# Tuning a nanobody against a putative transcriptional regulator from Acidilobales

The nanobody covers a surface of this putative transcriptional regulator from Acidilobales that runs from a helical patch, across a loop, to neighboring strands. All structures and outcomes here are computational predictions, untested by experiment.

Target: MSENIPTKEGIYERDKVLYVIGPKAIAKVSSALASDTRAKILSILQKGPADLEDLANLVNQSKANVSSQIRRLEEVDIVRSKYSPGQRGIKKIVELMVNKMVMVISPDKMQEAQEKDLI

Starting nanobody: QVQLVETGGGLVQPGGSLRLSCTASGFTFDPGLEYWVRQAPGKGLEWLSGIVGDDSFISYARSVKGRFTISRDNAKNTLYLQMNSLQPDDTAVYFCVKLGGGGSFLEIEYYWGQGTQVTVSS

Backbone model:
Amino acid sequence: MSENIPTKEGIYERDKVLYVIGPKAIAKVSSALASDTRAKILSILQKGPADLEDLANLVNQSKANVSSQIRRLEEVDIVRSKYSPGQRGIKKIVELMVNKMVMVISPDKMQEAQEKDLI
Amino acid sequence: QVQLVETGGGLVQPGGSLRLSCTASGFTFDPGLEYWVRQAPGKGLEWLSGIVGDDSFISYARSVKGRFTISRDNAKNTLYLQMNSLQPDDTAVYFCVKLGGGGSFLEIEYYWGQGTQVTVSS
Repeated sequence: MSENIPTKEGIYERDKVLYVIGPKAIAKVSSALASDTRAKILSILQKGPADLEDLANLVNQSKANVSSQIRRLEEVDIVRSKYSPGQRGIKKIVELMVNKMVMVISPDKMQEAQEKDLI
Repeated sequence: QVQLVETGGGLVQPGGSLRLSCTASGFTFDPGLEYWVRQAPGKGLEWLSGIVGDDSFISYARSVKGRFTISRDNAKNTLYLQMNSLQPDDTAVYFCVKLGGGGSFLEIEYYWGQGTQVTVSS
């Protein structure tokens, strides 16, 4: 059974879908996406998980810069990073948490509609 | 089974050019993440250039930008590296690498070719 779309303002990740509910949440997510570098990172990650070194090489930025870009995407639950065992110690690996976003501008009107349907 | 085969290496004089090819076989080719690396004698791996998807972007390491050109022909399942203005310190074994895509953090698959020797000497 699918869950209902959240009606309270916020950012919610459920079943690989990012629900961005209300104007403040939309502004926060949109700000995190408004970057050429972060768009390139997402283009890479849609092909599968990638380690930090490959990301840095492909976007032609330092590891430190890319790590900062990844954190900005993590703050809105679009990507996730984990450390994994590698041949030369521990690698930082990044993957998409979501493949779809649903943005709801007016959650109050959705909540009113849902309450009326219960009648 | 995925196999990558590099060709096009050889001996060239300083200032010369070579075109490396990397042909994938053993599955339906999906354009994705491919790149070239090299290993000079007694050195570690050096990342050179990568290509992302069909309609994405290309990136070059600073050491080869302007001299090397990466390209891909998806109909032939072939990745290319055109190398111009070659110098003795470009002498190395050159490898193509393809990431398998998909899966979890622990299932990143890397496919490597056998490598092709490039020697720049007069």

Numbering is sequential along each chain, rather than by an antibody scheme. Initially, binder L33, V52 and F57 gather around the target's helical I44 and L58, while binder Y35 and Y110 hydrogen-bond to target D54. From CDR3, the third binding loop, I108 rests on target P49, A50 and I93, and F105 lies against the target's strands. Each trial modifies the incumbent, the best design so far, which is replaced only when beaten.

## Trial 1: G32K

G32K in CDR1 scores level with the incumbent. The glycine only grazes target K47, whereas lysine lies against target G48. Binder Y35 loses its hydrogen bond to target D54, so gains and losses may cancel.

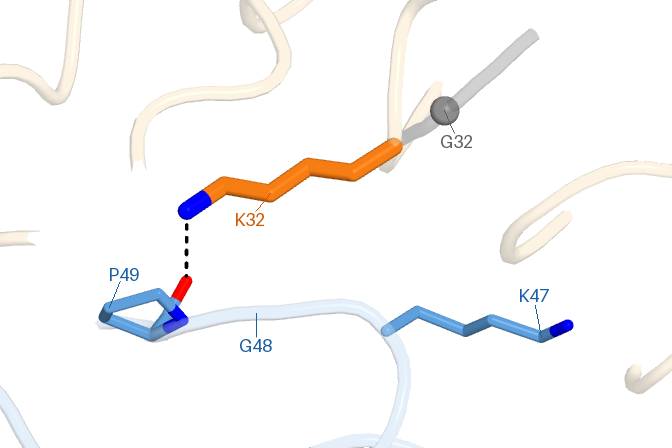
G32K near target K47, G48 and P49, with the old binder overlaid on the new pose, the old residue gray, the new orange and target residues blue. Each close-up shows one of several predicted models, with close polar atoms joined by dashes; the text counts only contacts that most of the models share.

## Trial 2: I108L

I108L leaves predicted binding essentially unchanged. Leucine keeps isoleucine's contacts with target P49, A50 and I93 and adds target D51, suggesting that either hydrophobic shape fits.

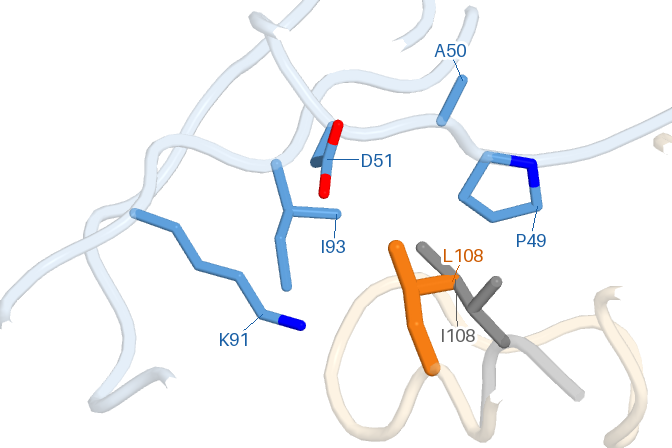
I108L beside target P49, A50, D51 and I93.

## Trial 3: Y35R

Y35R is predicted to weaken binding. Tyrosine packs against and hydrogen-bonds to target D54; arginine forms salt bridges with target D51 and D54. However, the nanobody shifts, losing contacts at target K40, I44 and N57, which may cost more than the charge pairing returns.

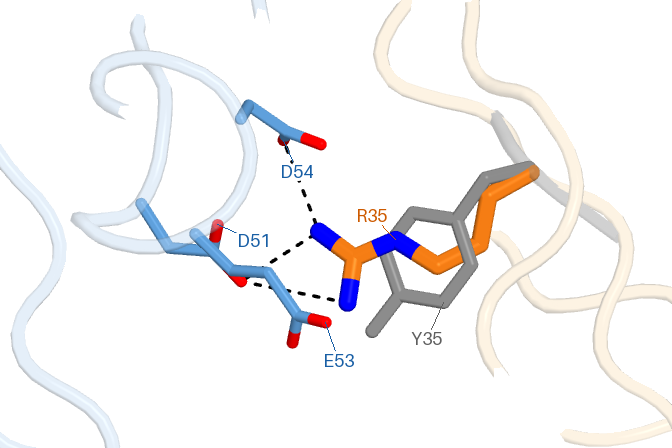
Y35R with target D51, E53 and D54, the old binder overlaid on the new pose.

## Trial 4: S59N, G102L and S104H

Together, S59N, G102L and S104H score far below the incumbent. Beforehand, binder S59 hydrogen-bonds to the backbone of target N57 and L58, while binder G102 and S104 skim the surface around target P49. The variant cannot be placed reliably, so no single substitution can be blamed.

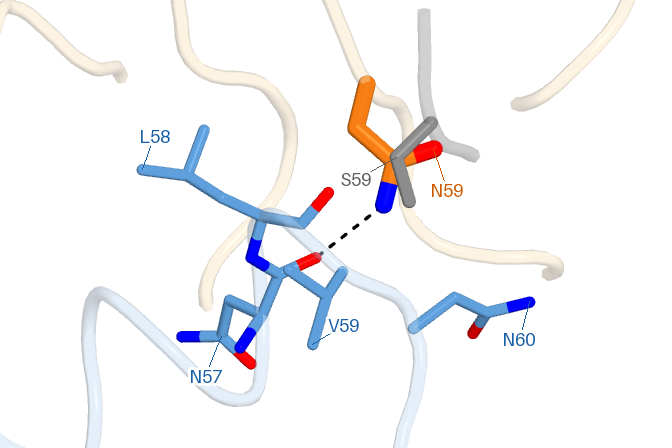
S59N near target N57, L58, V59 and N60.

## Trial 5: F57H, G102A and I108T

With F57H, G102A and I108T, the modelled interaction gets much weaker. Binder F57 ordinarily covers target K40, I44 and L58, and binder I108 covers target P49, A50 and I93. Making both more polar may undermine hydrophobic packing, but the variant's placement is too uncertain to tell, and G102A could contribute.

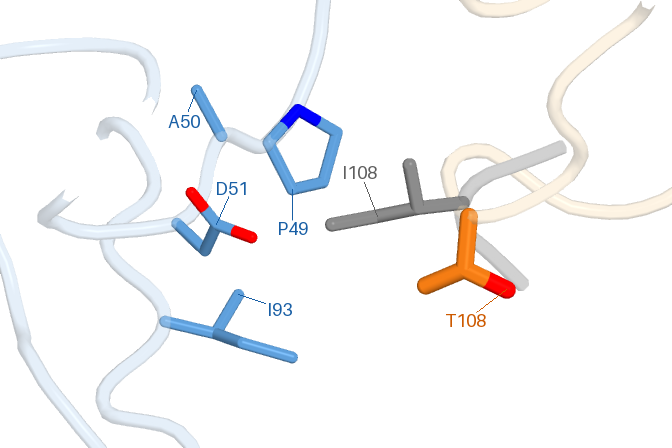
I108T near target P49, A50 and I93, with the variant overlaid on the earlier pose.

## Trial 6: G53L

G53L in CDR2 ties with the incumbent in the prediction. Leucine, like glycine, merely brushes target K47, so its extra bulk apparently finds little to hold.

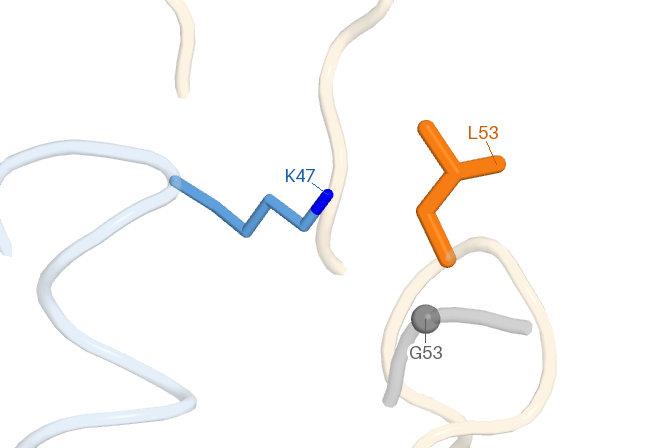
G53L beside target K47.

## Trial 7: L33I, S104Y and I108G

The combination of L33I, S104Y and I108G scores about the same as the incumbent. Binder I33 keeps target I44 and K47 but loses target L58, and neither Y104 nor G108 holds a lasting contact. Binder L99 and E107 now meet target A50 and P49, respectively, perhaps making up for the missing I108 side chain.

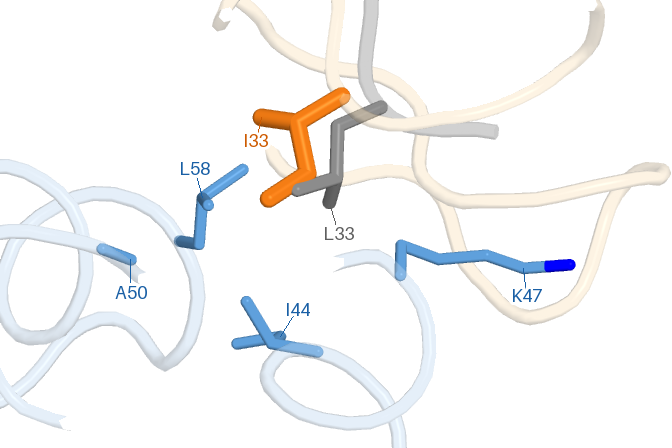
L33I among target I44, K47, A50 and L58.

## Trial 8: G32Y

G32Y is predicted to strengthen binding and is carried forward. Where glycine hardly reaches target K47, tyrosine lies along target K47, G48 and P49 and hydrogen-bonds to the P49 backbone. Lysine brings no benefit here, so the gain probably reflects a broad ring with a polar group fitting the exposed loop.

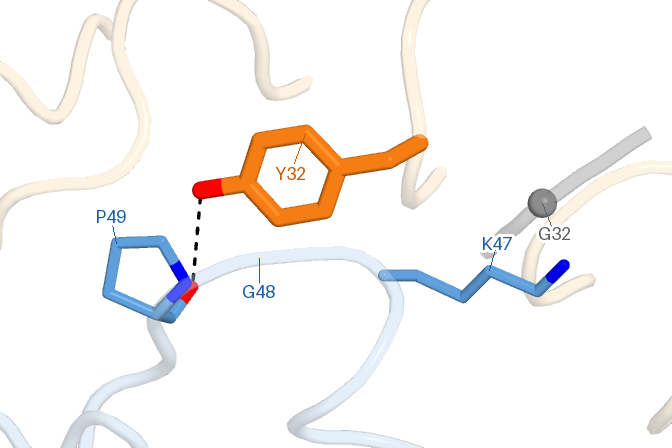
G32Y beside target K47, G48 and P49.

## Trial 9: V52L, L106F and Y110K

Added to G32Y, the substitutions V52L, L106F and Y110K come out ahead in the prediction, and all join the incumbent. Binder L106 touches only target K82, whereas F106 spreads over target R80, S81, K82, I93 and E95 and makes a backbone hydrogen bond to E95. Binder K110 replaces tyrosine's hydrogen bonds to target D51 and D54 with salt bridges.

Binder L52 keeps target I44 and K47 but gives up target L58, and the binder's own D54 gains a salt bridge to target K47. Wider strand coverage and charge pairing are plausible causes, though their shares cannot be separated.

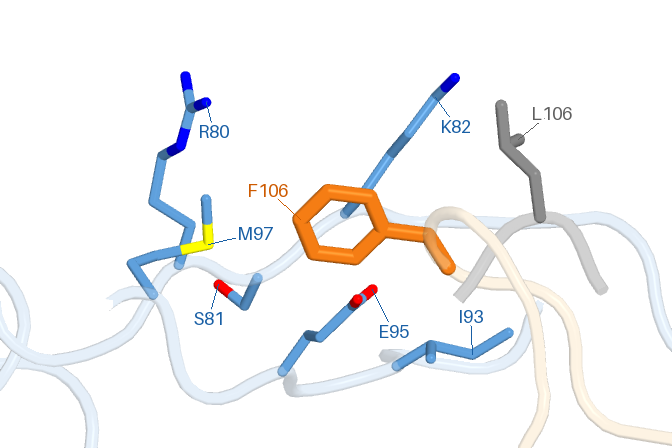
L106F with target R80, S81, K82, I93 and E95.

## Trial 10: G103L, I108L and K110L

G103L, I108L and K110L are predicted to destabilize the complex severely, and no dependable arrangement emerges. Leucine cannot reproduce K110's salt bridges to target D51 and D54, making that substitution a suspect, especially as I108L alone is neutral in the starting design. Yet binder G103, despite lacking persistent contacts, could supply necessary loop flexibility.

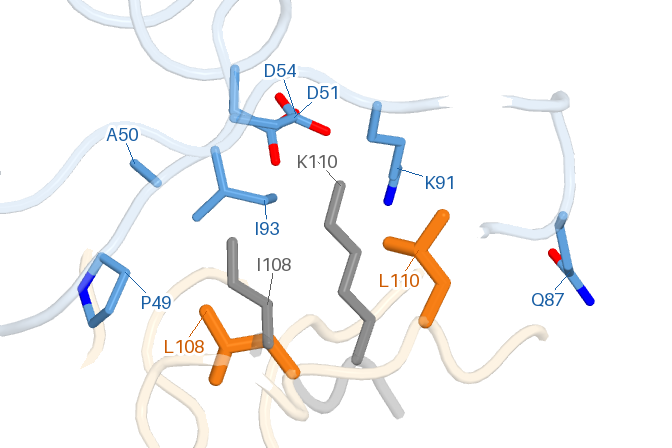
I108L and K110L near target P49, A50, D51, D54 and I93.

## Trial 11: E107M

E107M makes no appreciable difference to the modelled interaction. Glutamate grazes target P49, and methionine only adds a glancing contact with target I93, consistent with a peripheral position.

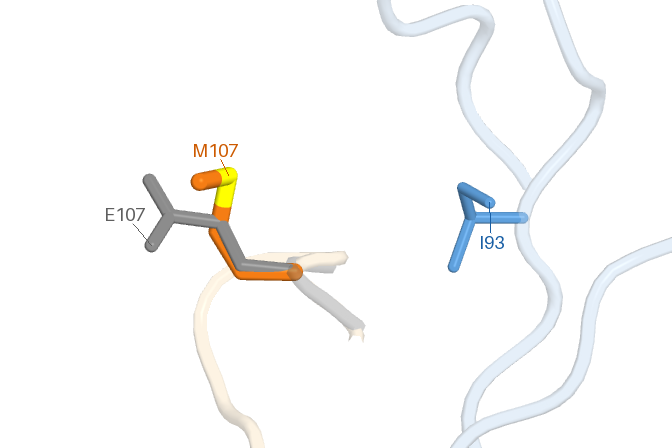
E107M near target I93.

## Trial 12: F57I

F57I in CDR2 scores on a par with the incumbent, so phenylalanine stays. Isoleucine retains target K40 and I44 but loses target L58, while binder S59 regains a hydrogen bond to the target N57 backbone. An aromatic ring seems dispensable here.

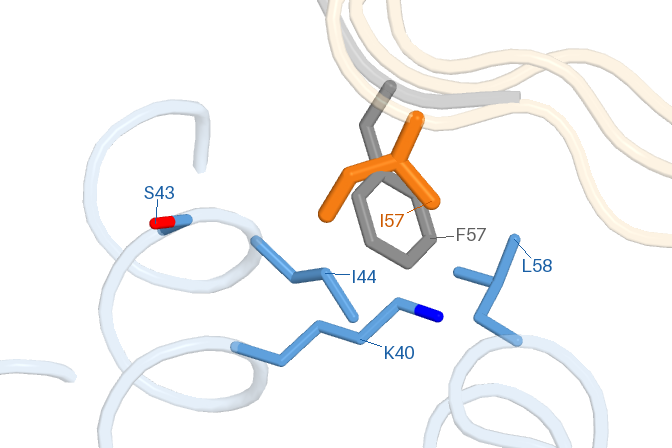
F57I with target K40, S43, I44 and L58.

## Trial 13: S59H

S59H falls far behind in the prediction. Histidine touches target L58 and N60 but lacks serine's hydrogen bond to the L58 backbone. Binder Y60 also loses its backbone hydrogen bond to target N60, and binder F57 leaves target K40. The ring probably prevents the close approach that serine allows.

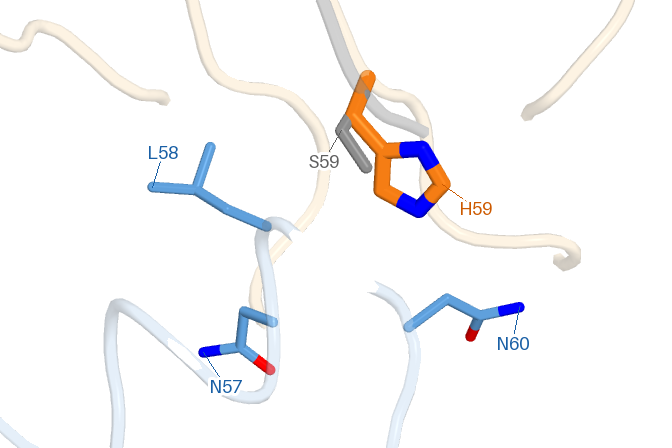
S59H beside target N57, L58 and N60.

## Trial 14: G100A

Predicted binding holds steady with G100A. Neither glycine nor alanine at this CDR3 position consistently reaches the target, so the added methyl group appears merely tolerated.

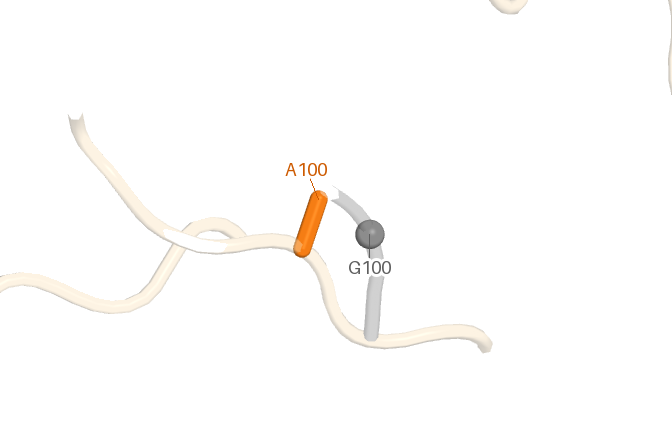
G100A, with no target residue near enough to draw.

## Trial 15: F57W

F57W scores below the incumbent. Phenylalanine spans target K40, I44 and L58, but tryptophan keeps only K40. Since the smaller isoleucine is tolerated, tryptophan may be too bulky to settle onto the hydrophobic patch.

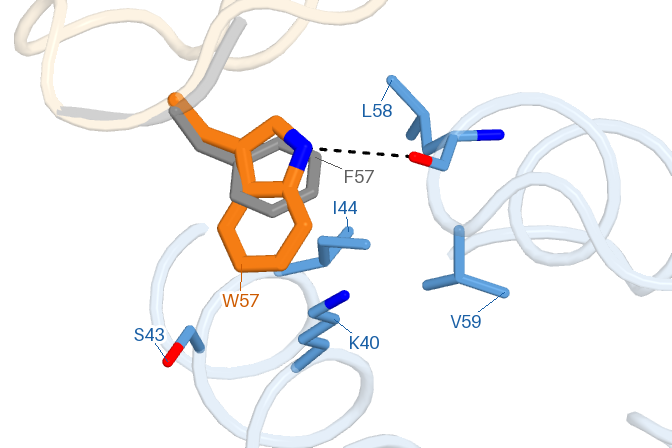
F57W with target K40, I44 and L58.

## Trial 16: G101R

G101R is predicted to stabilize the complex and is kept. Glycine has no lasting contact, whereas arginine rests on target P49 and forms a salt bridge with target E95. Its long, positively charged side chain seems suited to a nonpolar ring with an acid nearby.

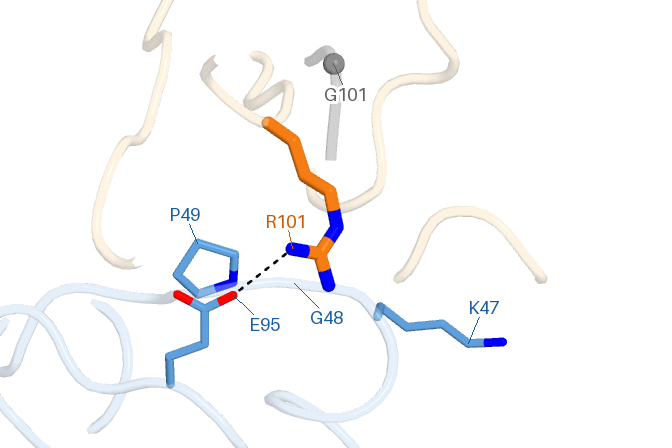
G101R with target K47, G48, P49 and E95.

## The final design

The best design carries G32Y, V52L, G101R, L106F and Y110K. It scores far above the start, and its interface is predicted with confidence.

Final nanobody: QVQLVETGGGLVQPGGSLRLSCTASGFTFDPYLEYWVRQAPGKGLEWLSGILGDDSFISYARSVKGRFTISRDNAKNTLYLQMNSLQPDDTAVYFCVKLGRGGSFFEIEKYWGQGTQVTVSS

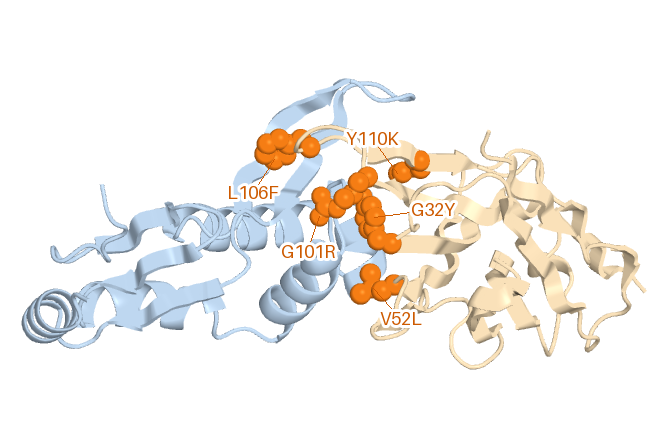
The final complex, with the target pale blue, the binder pale orange and side chains that differ from the start as orange spheres.

## What this target wants from a binder

On the helical patch around target I44 and L58, the predictions favor moderately sized hydrophobic side chains at binder positions 33, 52 and 57, with framework W47 alongside. Phenylalanine or isoleucine serves at 57, while position 59 favors a small serine that hydrogen-bonds to the target backbone.

Along the loop and strands, they favor binder Y32 against target K47 through P49, and R101 linking target P49 and E95. Binder F106 on the strands and K110 facing target D51 and D54 also fit, although their benefit is seen only together with V52L. Binder Y35, F105 and I108 complete the surface, with some latitude at 108.

The predictions argue against histidine at 59, tryptophan at 57 and arginine at 35, whose salt bridges come with a displaced binder. Combined substitutions suggest, less directly, caution about making 57 and 108 polar together or putting leucine at 110. Extra bulk that finds no firm contact, as at 53 or 100, brings no predicted gain.